# Side-chain changes in a nanobody against an Enterococcus DUF2187 protein

The starting design was a 118-residue nanobody (VHH) modelled against a DUF2187 domain-containing protein from Enterococcus.

Target sequence: MAKKSKDLIGVGTFVHCQSVMGQTIKGKVEVINQYTVIAFDGEFRHVVTKKQLKDLGYSLPNKRKK

Starting nanobody: QWQLVESGGGLVQAGGSLRLSCTASGFEVSITVMGWYRQTAGNEREWVAFIDPGGSTMYADSVKGRFTISRDNAKNTVYLQMNSLKPEDTAVYYCAAISPDSYTFDHWGQGTPVTVSS

Predicted structure:
Amino acid sequence: MAKKSKDLIGVGTFVHCQSVMGQTIKGKVEVINQYTVIAFDGEFRHVVTKKQLKDLGYSLPNKRKK
Amino acid sequence: QWQLVESGGGLVQAGGSLRLSCTASGFEVSITVMGWYRQTAGNEREWVAFIDPGGSTMYADSVKGRFTISRDNAKNTVYLQMNSLKPEDTAVYYCAAISPDSYTFDHWGQGTPVTVSS
């Protein structure tokens, strides 16, 4: 394993990333959808793609592939 | 070629309702993060709403409780139901999509104008 995961993504995990609106955010994961994650920064809820979270080094939970 | 075509805009009195439609071609809305934006002259586009493939929705504070995003996967169409319209909702409304290779909305329709009169 050359690449260190920041965290396995789960409800309650903090993520530091870019929202789908282009804003840099640090938020706590509330919902894990098929392609997106909802993160709450204490004031607003933000949508983040799982693609970006993977590219940033986060580990994604096991979900059945379609 | 990904294409998005908006329709349903027009002139409406304050307090009224409109439903906007966004029909997609070249991809399936059912597996795509879709959103609505609006823009007034001389301003940047303002985000309004999104819907993800799982059916989760999110709204700008200015429209929450008045606007509802939904979709009809069989028609490959996303809707924006706009209720209790106000003059400040006057704008050109754009449909948008996030392509598989993007982190942000990167495909746009040409827009449908909405005018809300006092």

Numbering is sequential along each chain, not by an antibody scheme. The nanobody's CDR3 gathered I98, T104 and F105 around the target's loop residue V20 and laid Y103 against a target helix at K51, Q52 and D55. CDR2 covered target N33, Y35, T36, R45 and V47, while the framework's Y37 and W47 met target M21.

All structures and binding outcomes here were computed, and none was measured. Each step made one change to the reference, meaning the best design up to that point.

## Step 1: P100E

P100E, in CDR3, was predicted to stabilize the complex and became the reference. Proline had only grazed target K51, and glutamate lay loosely near both K51 and Y35. A negative charge near the lysine, or a less constrained backbone, may have helped, but such faint contacts did not settle the cause.

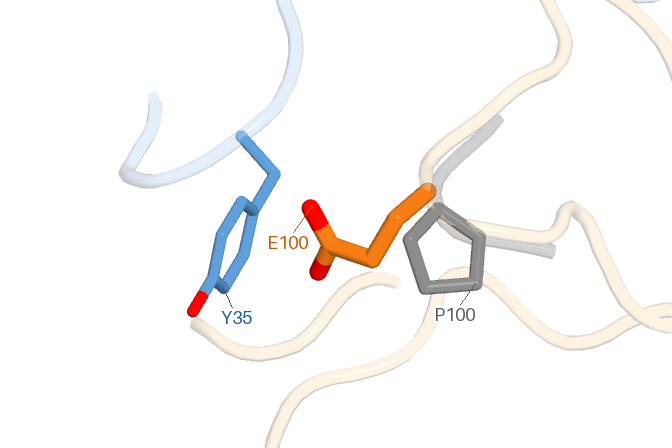
P100E beside target Y35, with the old side chain gray, the new one orange and the target's residues blue. Dashes in these pictures mark polar contacts in a single prediction; the text follows the consensus of the predictions, so the two can differ.

## Step 2: Y103G

Y103G, in CDR3, lowered predicted affinity and was dropped. Tyrosine had rested against the target's helical K51, Q52 and D55 and hydrogen-bonded to D55. Glycine has no side chain to do either job, a likely reason for the loss, although the variant could not be placed reliably on the target.

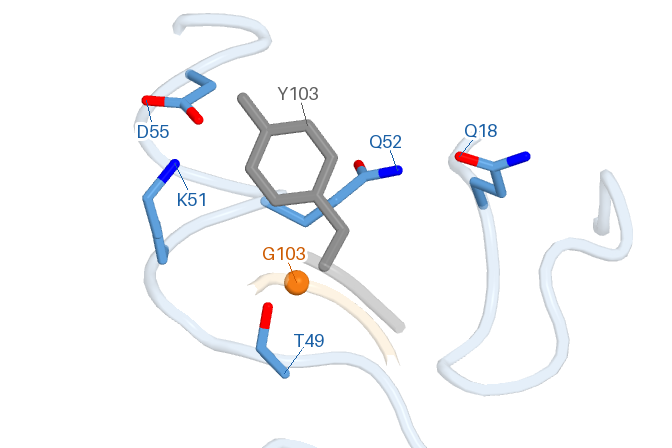
Y103G with target Q18, T49, K51, Q52 and D55.

## Step 3: S56M

S56M, in CDR2, raised predicted affinity greatly and was carried forward. Serine had hydrogen-bonded to target N33, whereas methionine lay against target I38, a nonpolar strand residue suited to its long, greasy side chain.

The nanobody also shifted. Its W2 and T32 gained contact with target Y35, and its V33 with target V47. Meanwhile its Y37 left target M21, its P53 left target Y35, and its D52 lost a hydrogen bond to target T36. The benefit may have come from this new seating as well as from the methionine contact.

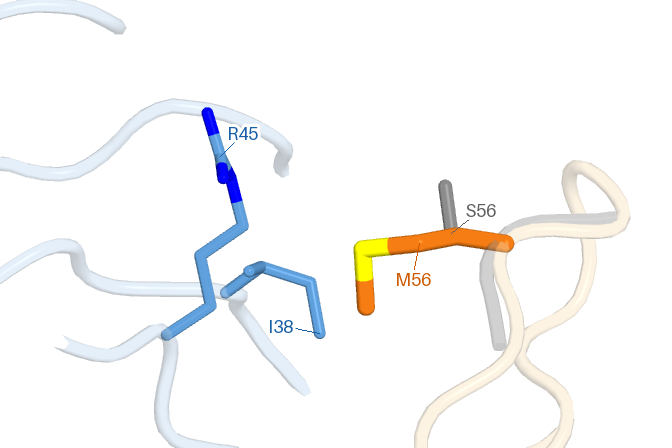
S56M with target I38 and R45, the old binder superimposed on the new pose.

## Step 4: D52N

D52N, in CDR2, was predicted to destabilize the complex severely, so the reference stood. Aspartate had made only glancing contact with target V31, N33 and I38, and the asparagine variant had no trustworthy placement. The two side chains are similar in size, which suggests that the charge mattered, but the contacts did not show why.

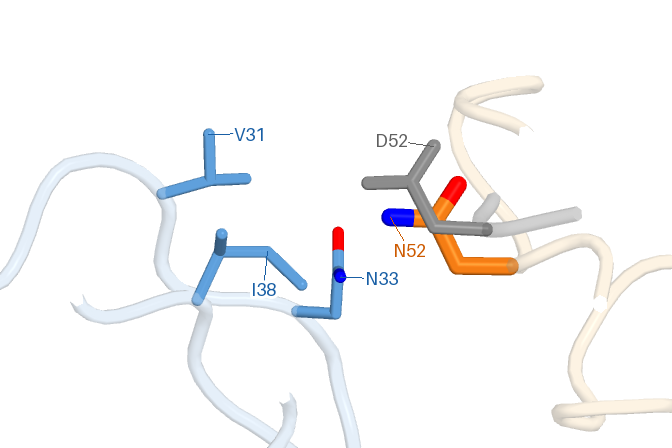
D52N near target V31, N33 and I38.

## Step 5: F50M

With F50M in CDR2, the nanobody was expected to be a stronger binder, and it became the reference. Phenylalanine had contacted target V20, M21 and V47. Methionine kept M21 and V47, while nanobody M58 eased away from target R45. Since contacts were lost overall, a flexible chain may simply have fitted this hydrophobic patch more comfortably than a rigid ring.

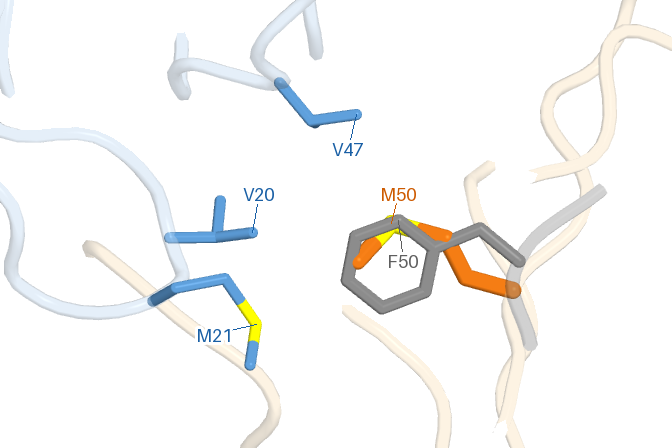
F50M among target V20, M21 and V47.

## Step 6: T104M

Predicted affinity was lower with T104M, in CDR3, and the change was set aside. Threonine had sat against target V20 and hydrogen-bonded to its backbone. Methionine only brushed target V20 and T49. A short side chain with a hydroxyl apparently suited this exposed backbone better than a long nonpolar one.

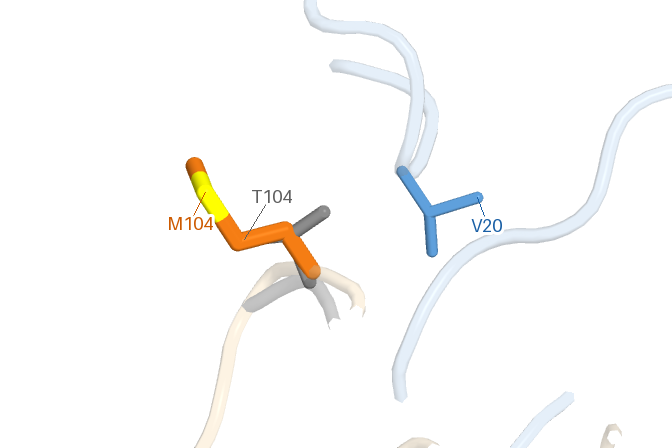
T104M beside target V20.

## Step 7: Y103W

Y103W, in CDR3, left predicted affinity about the same and was not adopted. Like tyrosine, tryptophan lay against target K51, Q52 and D55 and hydrogen-bonded to D55. Both offer an aromatic face and a hydrogen-bond donor, which probably made them interchangeable here.

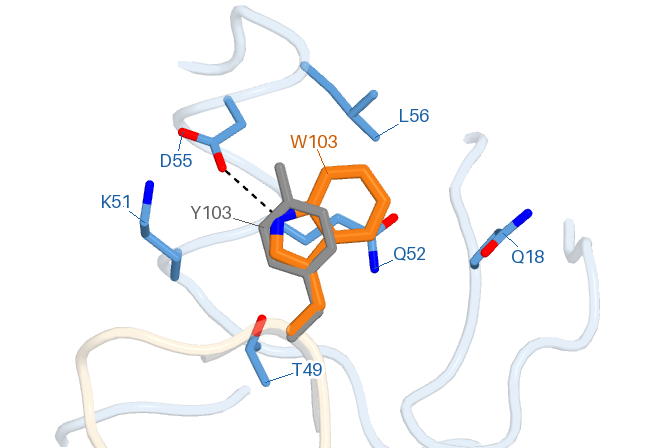
Y103W with target Q18, T49, K51, Q52, D55 and L56.

## Step 8: S102T

S102T, in CDR3, was expected to give a much weaker binder and was dropped. Serine had formed a backbone hydrogen bond with target T49. Threonine held no consistent target contact, and nanobody T32 also lost target Y35. Its branched side chain may have disturbed the loop shape needed for that bond.

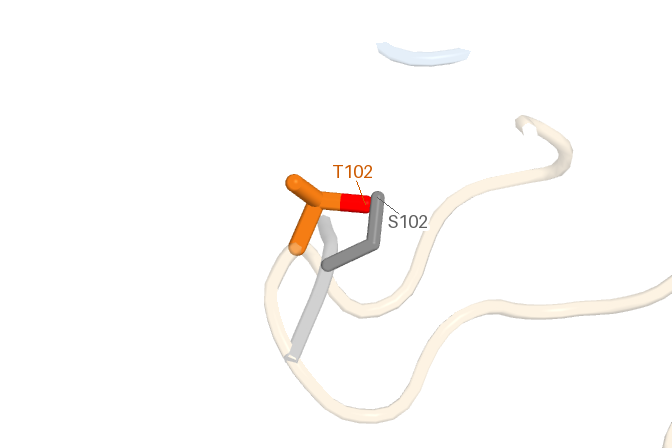
S102T, with the old binder superimposed on the new pose.

## Step 9: S102R

S102R, at the same position, sharply lowered predicted affinity and was not kept. Arginine lost the bond to target T49 and found no lasting partner. Nanobody W2 and T32 left target Y35, and nanobody V33 left target T36, while the nanobody's D52, P53 and M58 recovered their starting contacts. Together with the threonine result, this suggested that the loop accommodated little more than serine here.

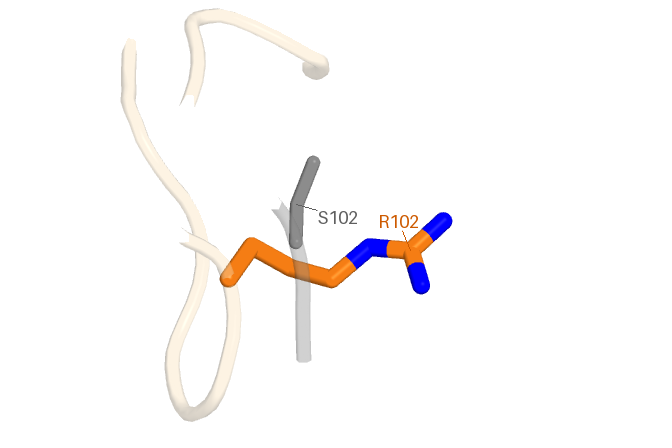
S102R, with the old binder overlaid on the new pose.

## Step 10: D101G

D101G, in CDR3, was predicted to destabilize the complex greatly, leaving the reference unchanged. Both residues merely skimmed target K51, but the nanobody moved. Its W2, I31 and T32 came off target Y35, and its D52, P53 and M58 resumed their starting contacts. Removing a negative charge near the lysine, or making the loop more flexible, could have caused the shift.

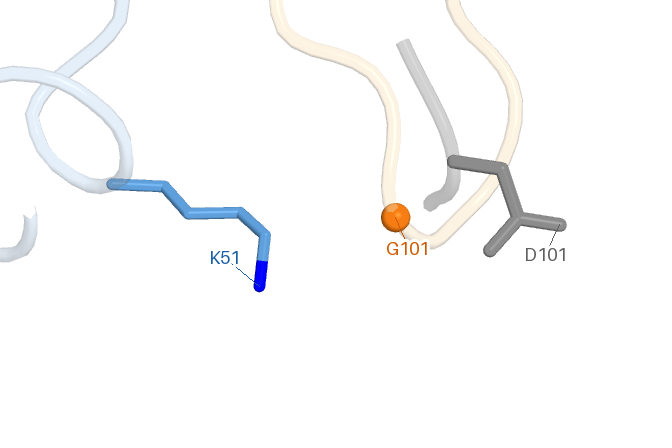
D101G near target K51, the old binder superimposed on the new pose.

## Step 11: D101E

With D101E, predicted affinity was essentially unchanged, and the reference kept its aspartate. Glutamate made the same marginal contact with target K51. Set beside glycine, this suggested that charge or backbone restraint mattered more at this CDR3 position than exact length.

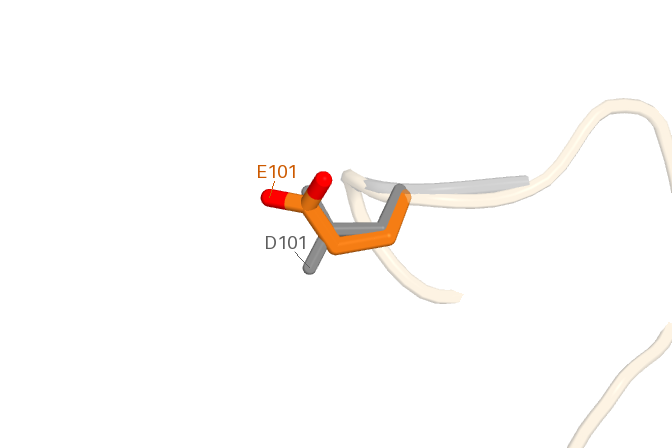
Close-up of D101E.

## Step 12: P53N

P53N, in CDR2, was expected to make a weaker binder and was set aside. Proline had leaned on target N33, and asparagine kept that contact while adding a hydrogen bond to it. The contacts therefore did not explain the loss; proline's rigidity may have been worth more than the new bond.

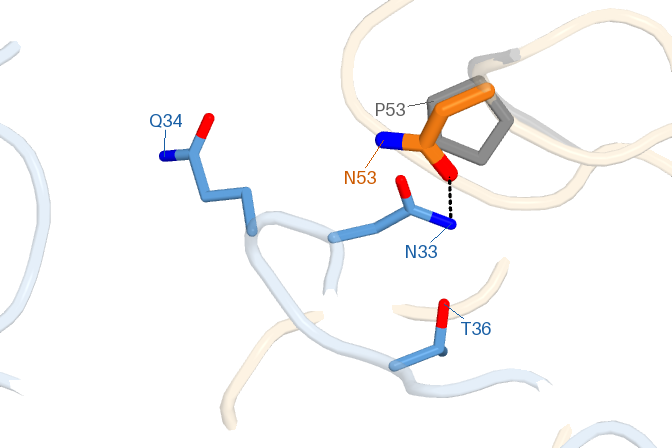
P53N with target N33, Q34 and T36.

## Step 13: T32S

Predicted affinity was much lower with T32S, in CDR1, so threonine stayed. It had rested against target Y35, whereas serine made no persistent contact, and nanobody W2 lost Y35 as well. Serine lacks only a methyl group, so that small nonpolar surface probably helped hold the cluster around the tyrosine together.

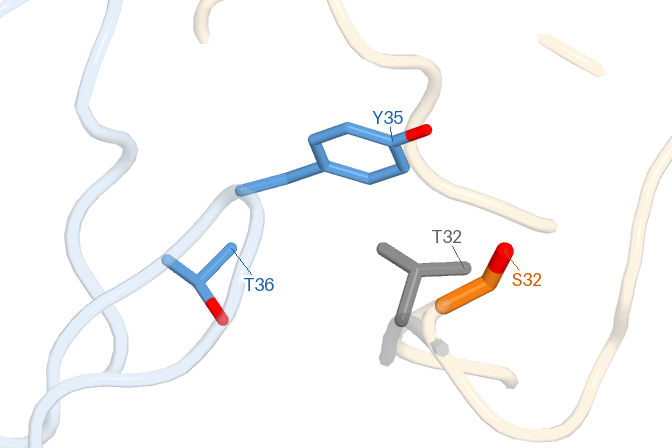
T32S beside target Y35 and T36.

## Step 14: I98L

I98L, in CDR3, was predicted to destabilize the complex and was dropped. Isoleucine had contacted target V20, but leucine met target T49. Nanobody E100 gained a hydrogen bond to target Y35, yet nanobody W2 and T32 lost that tyrosine, and nanobody S102 lost its backbone bond with T49. As the two side chains are isomers, the position of the branch probably mattered.

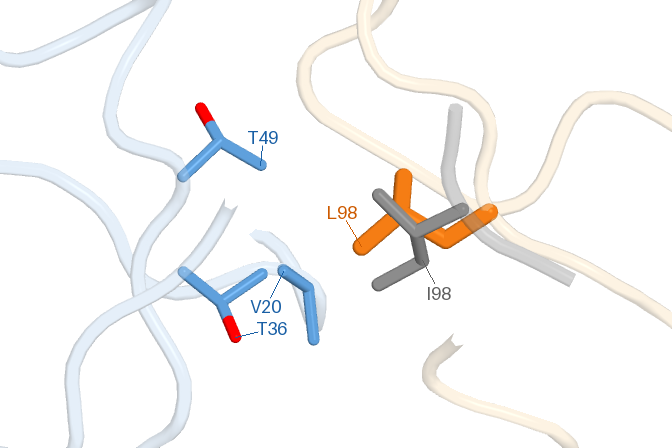
I98L with target V20, T36 and T49.

## Step 15: Y103Q

Y103Q, in CDR3, was expected to give a weaker binder and was not kept. Glutamine still lay against target K51 and Q52 and hydrogen-bonded to Q52 and D55, but it lacked tyrosine's close packing against D55. Read alongside glycine and tryptophan, this suggested that hydrogen bonds could not replace a broad aromatic surface on the helix.

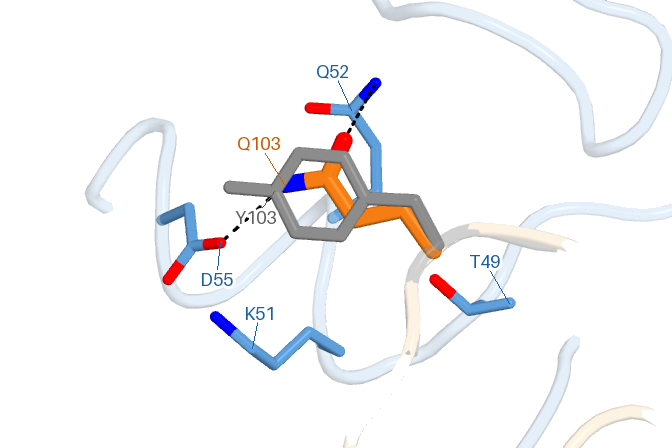
Y103Q with target T49, K51, Q52 and D55.

## Step 16: V33Y

V33Y, in CDR1, lowered predicted affinity by a wide margin, and the reference stood. Valine had fitted against target T36 and V47. Tyrosine reached target Y35, T36 and T49 and hydrogen-bonded to the Y35 backbone, but the nanobody shifted. Its Y37 regained target M21 and its D52 regained target T36, while its W2, I31 and T32 lost target Y35. The ring was probably too bulky for the previous seating.

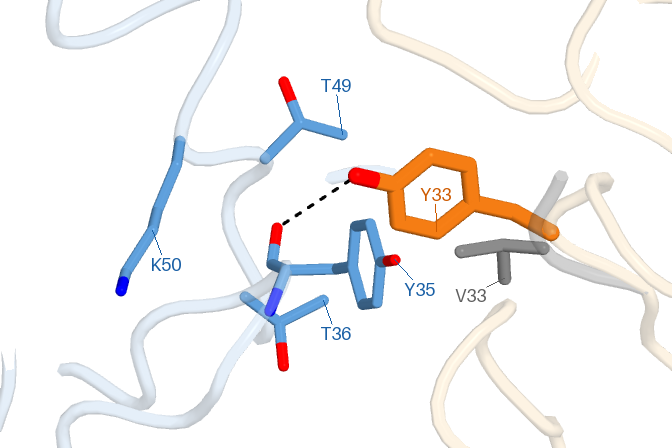
V33Y with target Y35, T36, T49 and K50, the old binder overlaid on the new pose.

## Step 17: M58L

M58L, in CDR2, made little difference to predicted affinity and was not adopted. Methionine had lain at the fringe of target R45 and V47, and leucine only grazed R45. This position apparently contributed too little for a conservative swap to matter.

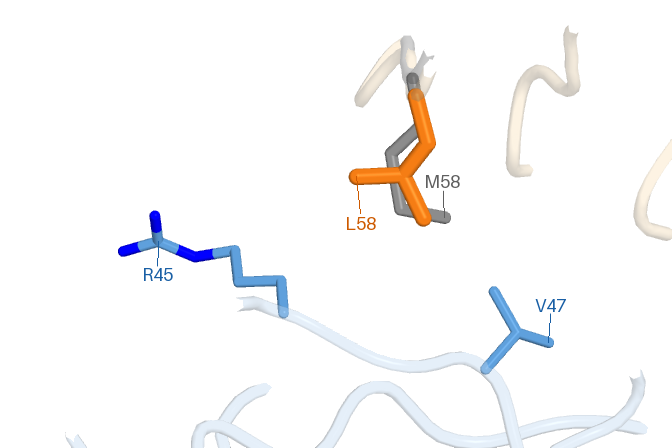
M58L near target R45 and V47.

## The final design and what the target favors

The best design was F50M/S56M/P100E. It was expected to be a much stronger binder than the start, and its interface was predicted with confidence.

Final nanobody: QWQLVESGGGLVQAGGSLRLSCTASGFEVSITVMGWYRQTAGNEREWVAMIDPGGMTMYADSVKGRFTISRDNAKNTVYLQMNSLKPEDTAVYYCAAISEDSYTFDHWGQGTPVTVSS

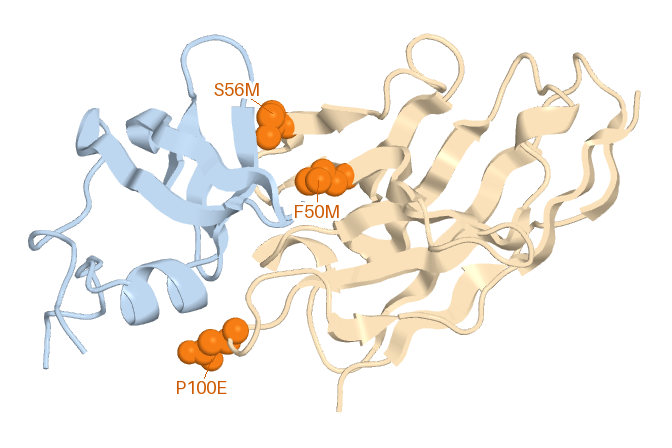
The whole final complex, with the target pale blue, the binder pale orange and the side chains that differ from the start as orange spheres.

The predictions favored flexible nonpolar side chains on the target's hydrophobic surface: nanobody M50 on target M21 and V47, and nanobody M56 on target I38 and R45. They also favored a seating in which the nanobody's W2, I31, T32 and E100 surrounded target Y35, with its compact V33 on the neighboring strands. The target helix was best served by an aromatic hydrogen-bond donor, tyrosine or tryptophan, at nanobody position 103. Target V20 suited the nanobody's β-branched I98 and T104, and target T49 its small S102.

The models further preferred keeping the nanobody's D52 and P53 beside target N33, and an acidic residue at its position 101. In the nanobody, they disfavored extra bulk at 33, 102 or 104, glycine at 101 or 103, and even the seemingly mild D52N, T32S and I98L. New hydrogen bonds did not raise predicted affinity when they came at the cost of close packing.